The target was a bacterial carrier domain-containing protein, of which this sequence may represent a single domain: MTEILLKIINEILDRNGKESLQTLDVQLSLRNDLGFDSLDLAVLTVKIEDQFGIDIFQNGIVDKVYEIINVVSRSE

The starting design was an antibody Fv, numbered sequentially along each chain: VH: QVQLVQSGAEVKETGESLNISCKVSGNDVYGSQISWVRQMPGNGLEWMGRIDFEDSKINYRPSFQGHVTISADKSTSTAYLQWRSLKASDTAMYYCARGRLIITANSGTVYIIDIWGQGTMVTVSS VL: EIVMTQSPLTLPVTPGAPASISCRSSQSVVNDDGNNLLDWYLQKPGQSPQLLIYLASLRYSGVPDRFSGSGSGTDFTLKISRVEAEDVGVYYCMQDLKLADFGQGTRLEIK

Here is the predicted structure of the unmutated complex.
């Protein structure tokens, strides 16, 4: 699970011309730290659903990496 | 952004108790640990133990177990280091340091100590 | 407990010259996932320690690229490609497998 999440985030960073992360701090903000805009968040949602079968925004706002981990882990 | 703010310097006598604190501000404490590190005058760094905010699990270096108590209050994001009976050899600078949880490329999770408090000088006279 | 042995203990360096600090552990510091749990810290005079390198080779945010770490298992090295005056202080390696252990420190001095 964690390897796939890092890969997905790096794919989005690469599309934005940003350097890939070698590690993923679970406290990072998608918006403020990774600089994801609405399109990036939509891409993230699609990629997470394709991998894990869940919509991470279904039950509210998600911004911190650990919030994604908690949602995905709950569905395991 | 994230800061560790420690309580002020202490001047004590042998046999007295002491509680020093380390408050984490600027972020919630999810995926965080607090380590306590001693630096005796003129000496290097010595890890004493740590507490995990998520499960309250405490790991002590054996030489400190029974001499100090590490605790935390998740609701105030504060970790504590306590002595019931200070010794002159407890004279030192005490740092708290945050371990943050990261995901590694090989599907592991690890903690790294990345942010340190300003230190609390404790002076114990006989 | 894992004994962390640094060498040299004192390192006088001419400004602009390279520096190399060795750290050896008495046991492997590799965890079950294959990560080298070996970090490097700098304590500048009168300051708290600061993280330079984590997981043996990863540079912490804001650390200049003249700092690099290498090694695996039990043998690790911190290198500074060109020493600057601001690099003065005591360098510590630390392992964090279960209990953390610091090396005894290497004092970098400008000569």
């Amino acid at each position: 699970m964690t390897e796939i999440l890092l890969k997905i985030i790096n794919e989005i960073l690469d599309r934005n011309g940003k350097e890939s992360l070698q590690t993923l701090d679970v406290q990072l903000s998608l918006r403020n730290d990774l600089g994801f805009d609405s399109l990036d968040l939509a891409v993230l949602t699609v990629k997470i659903e394709d991998q894990f079968g869940i919509d991470i925004f279904q039950n509210g706002i998600v911004d911190k990496v650990y919030e994604i981990i908690n949602v995905v882990s709950r569905s395991e | 952004q994230v800061q560790l703010v420690q309580s002020g310097a202490e001047v004590k006598e042998t046999g007295e108790s002491l509680n020093i604190s380390c408050k984490v501000s600027g972020n919630d404490v999810y995926g965080s640990q607090i380590s306590w590190v001693r630096q005796m005058p003129g000496n290097g760094l010595e890890w004493m133990g740590r507490i995990d905010f998520e499960d309250s699990k405490i790991n002590y270096r054996p030489s400190f177990q029974g001499h100090v108590t590490i605790s935390a209050d998740k609701s105030t994001s504060t970790a504590y280091l306590q002595w019931r009976s200070l010794k002159a050899s407890d004279t030192a600078m005490y740092y708290c340091a945050r371990g943050r949880l990261i995901i590694t490329a090989n599907s592991g999770t690890v903690y790294i100590i990345d942010i340190w408090g300003q230190g609390t000088m404790v002076t114990v006279s006989s | 407990e894992i004994v962390m042995t640094q060498s040299p203990l004192t390192l006088p360096v001419t400004p602009g010259a390279p520096a190399s600090i060795s750290c050896r552990s008495s046991q492997s510091v590799v965890n079950d996932d294959g990560n080298n749990l070996l970090d490097w810290y700098l304590q500048k005079p009168g300051q708290s320690p600061q993280l330079l390198i984590y997981l043996a080779s990863l540079r912490y945010s804001g650390v200049p690229d003249r700092f690099s770490g290498s090694g695996s298992g039990t043998d690790f090295t911190l290198k500074i490609s060109r020493v600057e005056a601001e690099d003065v202080g005591v360098y510590y390696c630390m392992q964090d497998l279960k209990l953390a252990d610091f090396g005894q420190g290497t004092r970098l001095e400008i000569k």

The target site spanned helical residues (T2, E3, L5, L6, Y66, I69, N70), a strand (T23, L24, D25) and loops (L21, Q22, V26, Q27, K64). All structures and outcomes were computed from modelled interfaces, not measured. Each variant was compared with the template, the best design up to that point.

The first variant, heavy-chain D28S, removed a negative charge from CDR-H1. The starting design could not be placed reliably on the target, so the aspartate had no assignable contacts. The prediction was a worse binder. The variant's placement was also uncertain, leaving the result unexplained, and the template was kept.

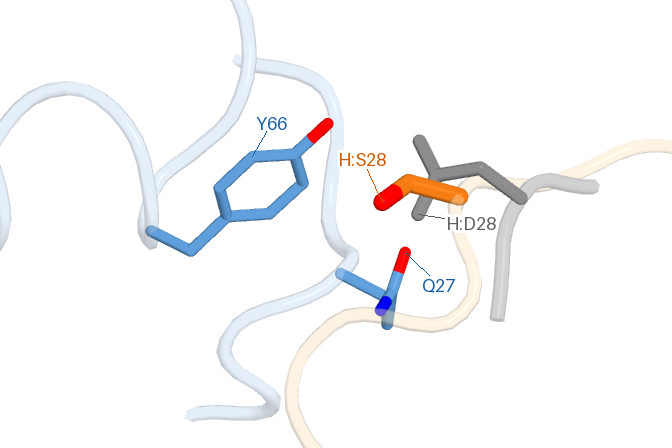
Heavy-chain D28S near target Q27 and Y66, with the old side chain in gray, the new one in orange and target residues in blue. In every panel, a dashed line is a polar contact in that particular model; the text follows the consensus of the predictions, so the two can differ.

Heavy-chain I103V shortened a hydrophobic CDR-H3 side chain whose contacts were likewise unknown. This change weakened predicted affinity and was dropped. Again no dependable complex emerged to show why.

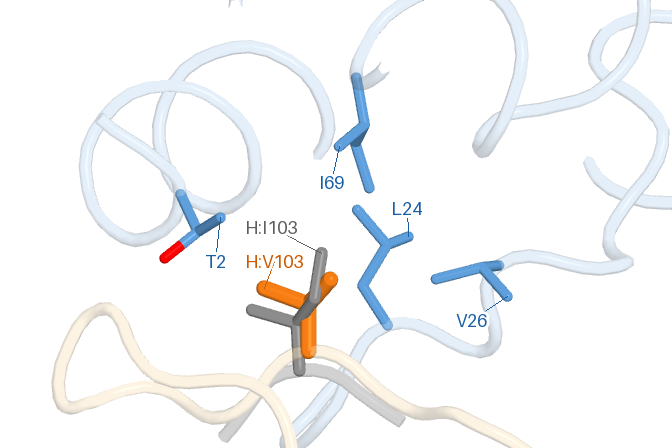
Heavy-chain I103V with target T2, L24, V26 and I69.

Heavy-chain R100K and A105V were introduced together in CDR-H3, where neither original residue had defined contacts. The pair seemed to help modelled binding and became the template. The Fv now had a credible placement, with K100 forming a salt bridge to target D25 and V105 resting against target Q22. Charge pairing and added nonpolar surface may both have contributed, but their effects were not separated.

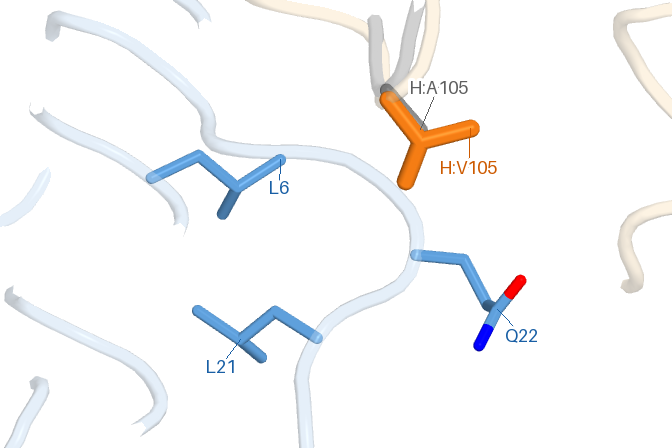
Heavy-chain A105V with target L6, L21 and Q22.

The next variant combined heavy-chain I103M and G108A with light-chain L55G. I103 had nestled among target T2, L6, L24, V26 and I69, with a backbone hydrogen bond to L24. G108 had grazed target T2, and CDR-L2 residue L55 had grazed target T23. The computed verdict on binding was strongly unfavorable, and the set was discarded. The complex lost its defined orientation, possibly because flexible methionine fitted the hydrophobic patch poorly, although either other change could have been responsible.

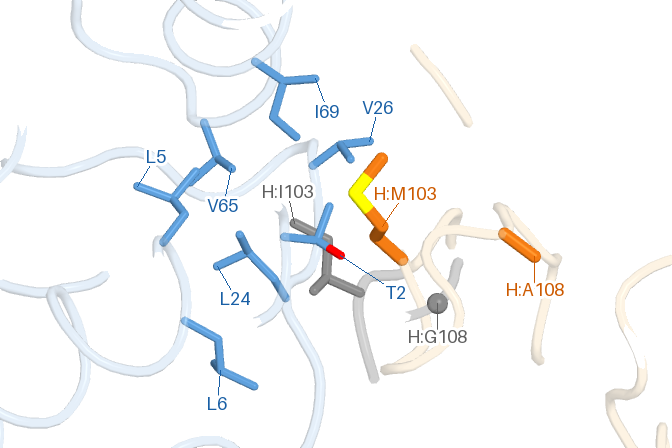
Heavy-chain I103M and G108A with target residues including T2, L6, L24, V26 and I69.

Heavy-chain Y30S replaced a CDR-H1 tyrosine that lay against target V26, Y66 and N70, hydrogen-bonding to N70 and, through its backbone, to target Q27. The predicted outlook for binding was negative, so Y30 stayed. No reliable placement remained, probably because serine was too small to cover the same surface or reach N70.

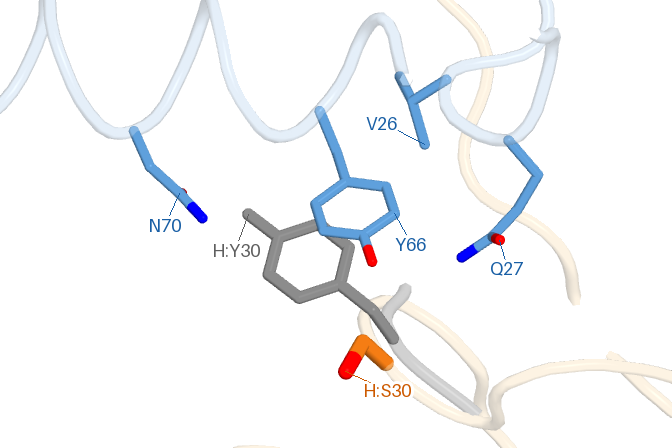
Heavy-chain Y30S with target V26, Q27, Y66 and N70.

Heavy-chain L101Q put a polar side chain at a CDR-H3 position that contacted target V26 and shared a backbone hydrogen bond with it. Essentially no change in binding was predicted, and the template stood. Glutamine preserved both interactions, although heavy-chain Y30 lost contact with V26. A bond between backbones depends little on the side chain, which may explain the tolerance.

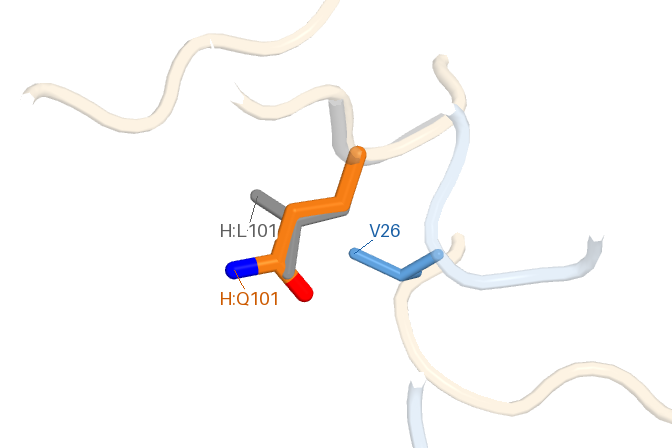
Heavy-chain L101Q with target V26.

Heavy-chain S107G removed a CDR-H3 side chain. The serine had touched and hydrogen-bonded to target E3, while its backbone bonded to target T2. The change improved predicted affinity and was carried forward. Glycine kept only a glancing contact with E3, so the contacts did not explain the gain. Greater backbone freedom may have let the loop settle more comfortably.

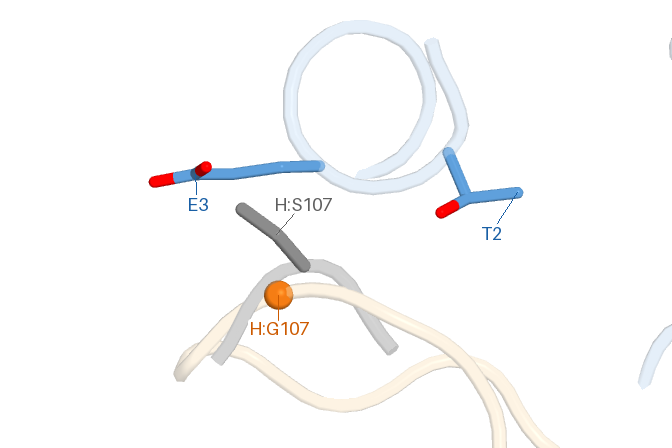
Heavy-chain S107G with target T2 and E3.

Heavy-chain D28E, T104L and G108N were then combined. D28 had hydrogen-bonded to target Y66, while in CDR-H3, T104 had brushed target L6, Q22 and T23, and G108 had brushed T2. The set appeared to hurt modelled binding severely and was rejected. The Fv could no longer be positioned with confidence. Every change added bulk, so crowding was plausible, but none could be singled out.

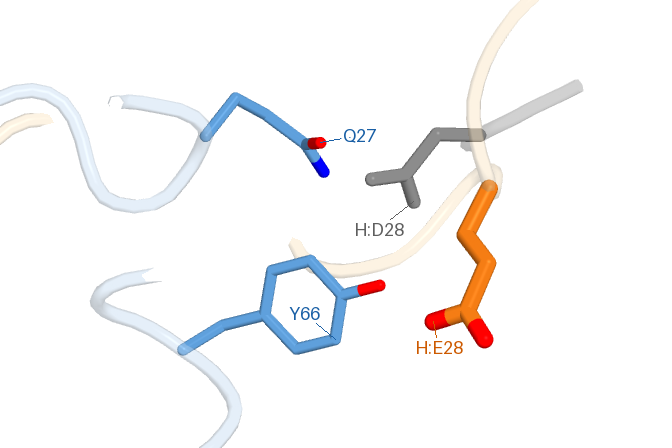
Heavy-chain D28E with target Q27 and Y66.

Heavy-chain T104N was tested with light-chain Y54N and L58R. T104 had lightly touched target L6, Q22 and T23. Framework residue Y54 had hydrogen-bonded to T23, and CDR-L2 residue L58 had leaned on Q22. For predicted binding, the verdict was very unfavorable, and the template was retained. The orientation again became uncertain. Reshaping several polar and nonpolar contacts around Q22 and T23 at once may have destabilized it.

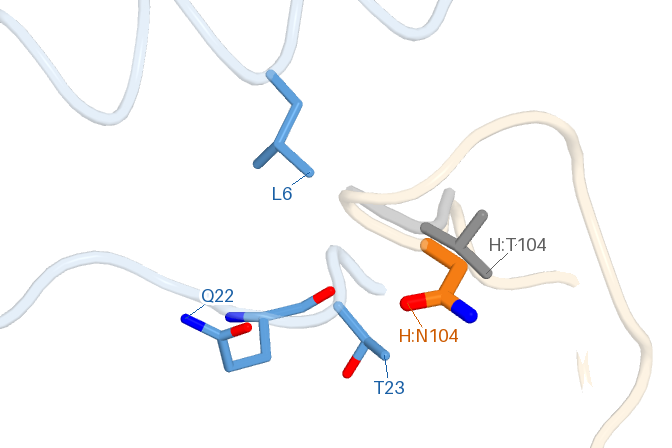
Heavy-chain T104N with target L6, Q22 and T23.

Light-chain L58H exchanged the leucine against target Q22 for a polar ring. The modelled binding outlook was negative, and leucine was kept. Histidine still contacted Q22, and heavy-chain G108 gained a backbone hydrogen bond to target T2, so the contacts offered no clear cause. Together with the arginine-containing variant, this hinted at a preference for a nonpolar side chain.

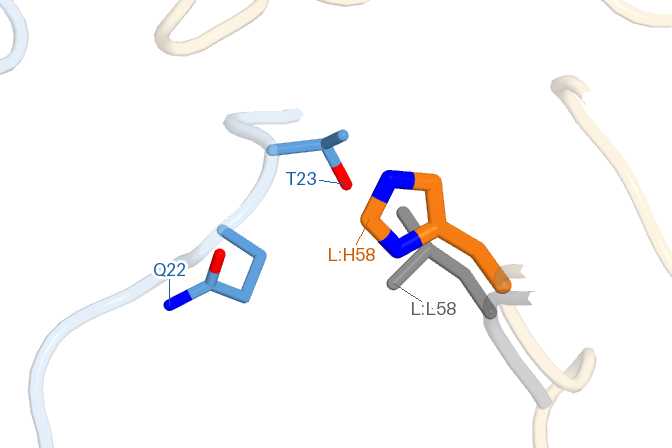
Light-chain L58H with target Q22 and T23.

Light-chain Y54M replaced the tyrosine hydrogen-bonded to target T23. The expected result was about the same binding, and the change was not adopted. Methionine lost the bond and only skimmed T23, suggesting that this peripheral interaction contributed little.

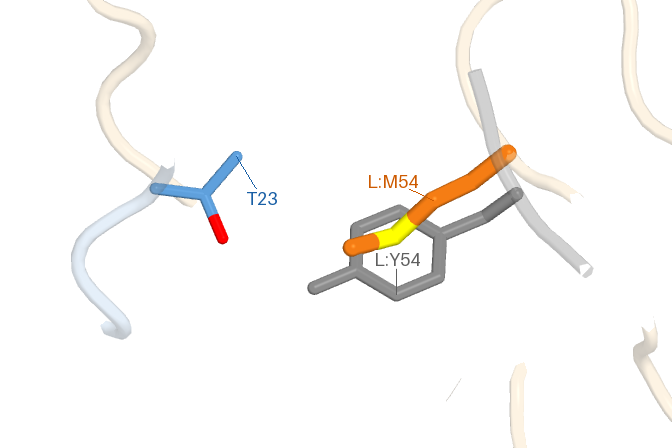
Light-chain Y54M with target T23.

Heavy-chain Y30M was paired with the reversion K100R. Y30 had contacted target V26, Y66 and N70 and hydrogen-bonded to Q27 and N70, while K100 had formed the salt bridge to target D25. The pair lowered predicted affinity and was set aside. Arginine kept the bridge and heavy-chain I103 gained contact with target I69, but methionine retained only the backbone bond to Q27. As with Y30S, losing the aromatic ring and hydroxyl was a likely cause, though arginine may have contributed.

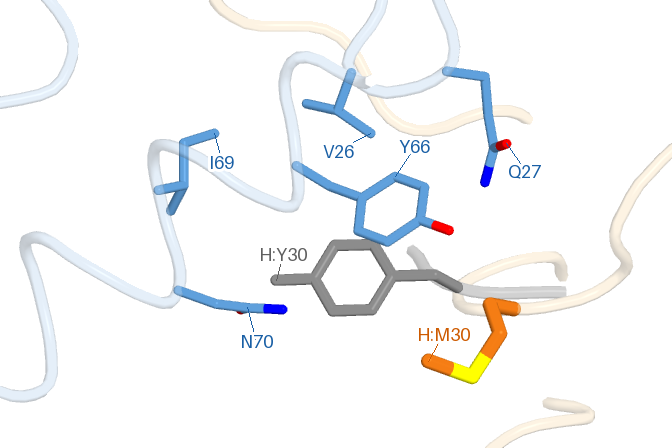
Heavy-chain Y30M with target V26, Q27, Y66, I69 and N70.

Heavy-chain S32Y enlarged a CDR-H1 residue that had no consistent contact with the target. It seemed to help modelled binding greatly and entered the template. The tyrosine lay against target Q27. Elsewhere, heavy-chain D28 gained a salt bridge to target K64, and heavy-chain I103 gained contact with target I69. The ring probably filled unused space and steadied CDR-H1 against the target.

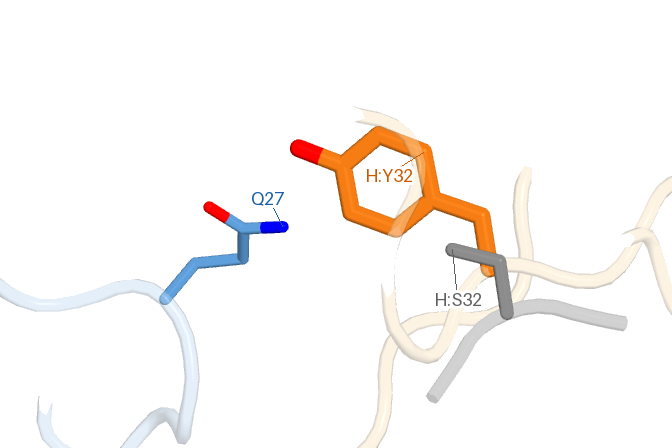
Heavy-chain S32Y with target Q27.

Heavy-chain I58T, I102L and N106L came next. I58, in CDR-H2, had made no persistent target contact. In CDR-H3, I102 had rested on target T23 and D25, and N106 had grazed target E3. The computed verdict on binding was favorable, and all three were retained. T58 stayed clear of the target and L106 still grazed E3, whereas L102 additionally reached target L24. Heavy-chain T104 settled against T23 and V105 gained a backbone hydrogen bond to target Q22, although I103 lost contact with target V26 and I69. CDR-H3 may have fitted the strand more closely, but no single change could be credited.

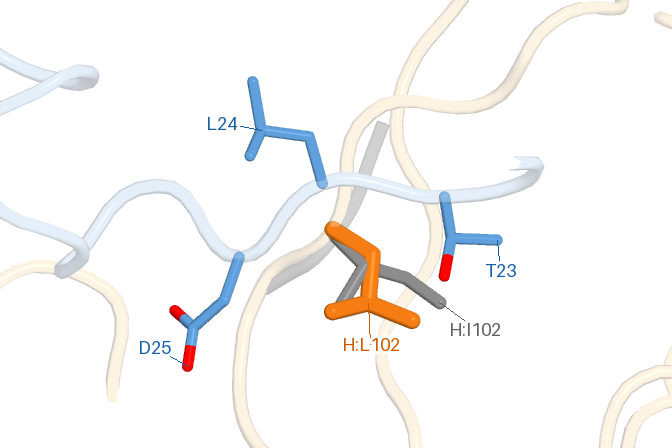
Heavy-chain I102L with target T23, L24 and D25.

Heavy-chain K100R was combined with I103L. K100 had paired with target D25, and I103 had contacted target T2, L6 and L24, bonding to the L24 backbone. The predicted binding outlook was negative, and the template stood. The salt bridge and backbone bond survived, but L103 touched target L5 in place of T2. Heavy-chain T104 lost its close contact with target T23, as did V105 with L6. Leucine's different branching may have shifted the loop, although the arginine could not be excluded as a cause.

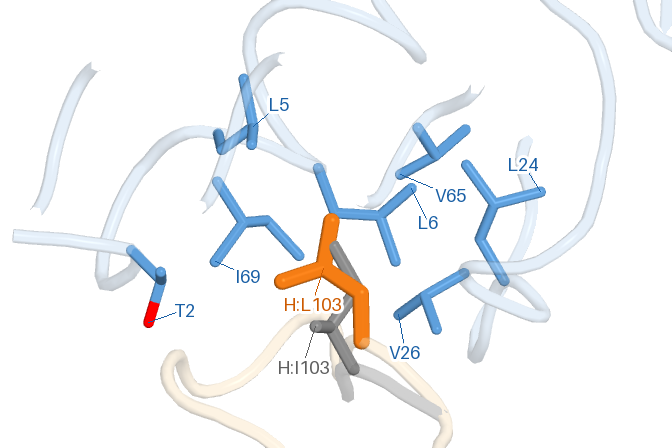
Heavy-chain K100R's partner change, I103L, with target residues including T2, L5, L6 and L24.

The best design carried heavy-chain S32Y, I58T, R100K, I102L, A105V, N106L and S107G with an unchanged light chain. It had a confidently modelled interface and was predicted to bind far better than the start.

Its sequence was: VH: QVQLVQSGAEVKETGESLNISCKVSGNDVYGYQISWVRQMPGNGLEWMGRIDFEDSKTNYRPSFQGHVTISADKSTSTAYLQWRSLKASDTAMYYCARGKLLITVLGGTVYIIDIWGQGTMVTVSS VL: EIVMTQSPLTLPVTPGAPASISCRSSQSVVNDDGNNLLDWYLQKPGQSPQLLIYLASLRYSGVPDRFSGSGSGTDFTLKISRVEAEDVGVYYCMQDLKLADFGQGTRLEIK

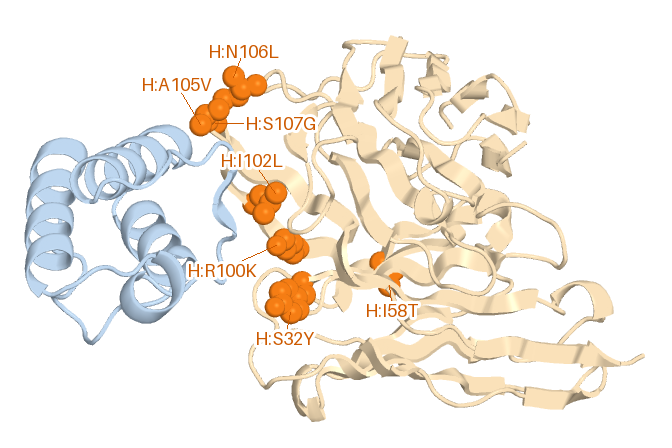
The whole final complex, with the target in pale blue, the binder in pale orange and side chains that differ from the start as orange spheres.

Overall, the predictions favored a CDR-H3 running along target Q22 to V26, with backbone hydrogen bonds from heavy-chain L101, I103 and V105. The preferred heavy-chain side chains were lysine at 100 opposite target D25, isoleucine at 103 against target L6 and L24, aliphatic residues at 102 and 105, and glycine at 107. In CDR-H1, the models favored aspartate at 28 beside target K64 and Y66, tyrosine at 30 across target V26, Y66 and N70, and tyrosine at 32 against target Q27. Light-chain position 58 suited leucine beside target Q22, while heavy-chain 101 tolerated glutamine and light-chain 54 tolerated methionine.

The predictions argued against replacing heavy-chain D28, Y30 or I103, or light-chain L58. They also disfavored restoring arginine at heavy-chain 100 and enlarging heavy-chain T104 or G108, although those changes were tested only in combination with others.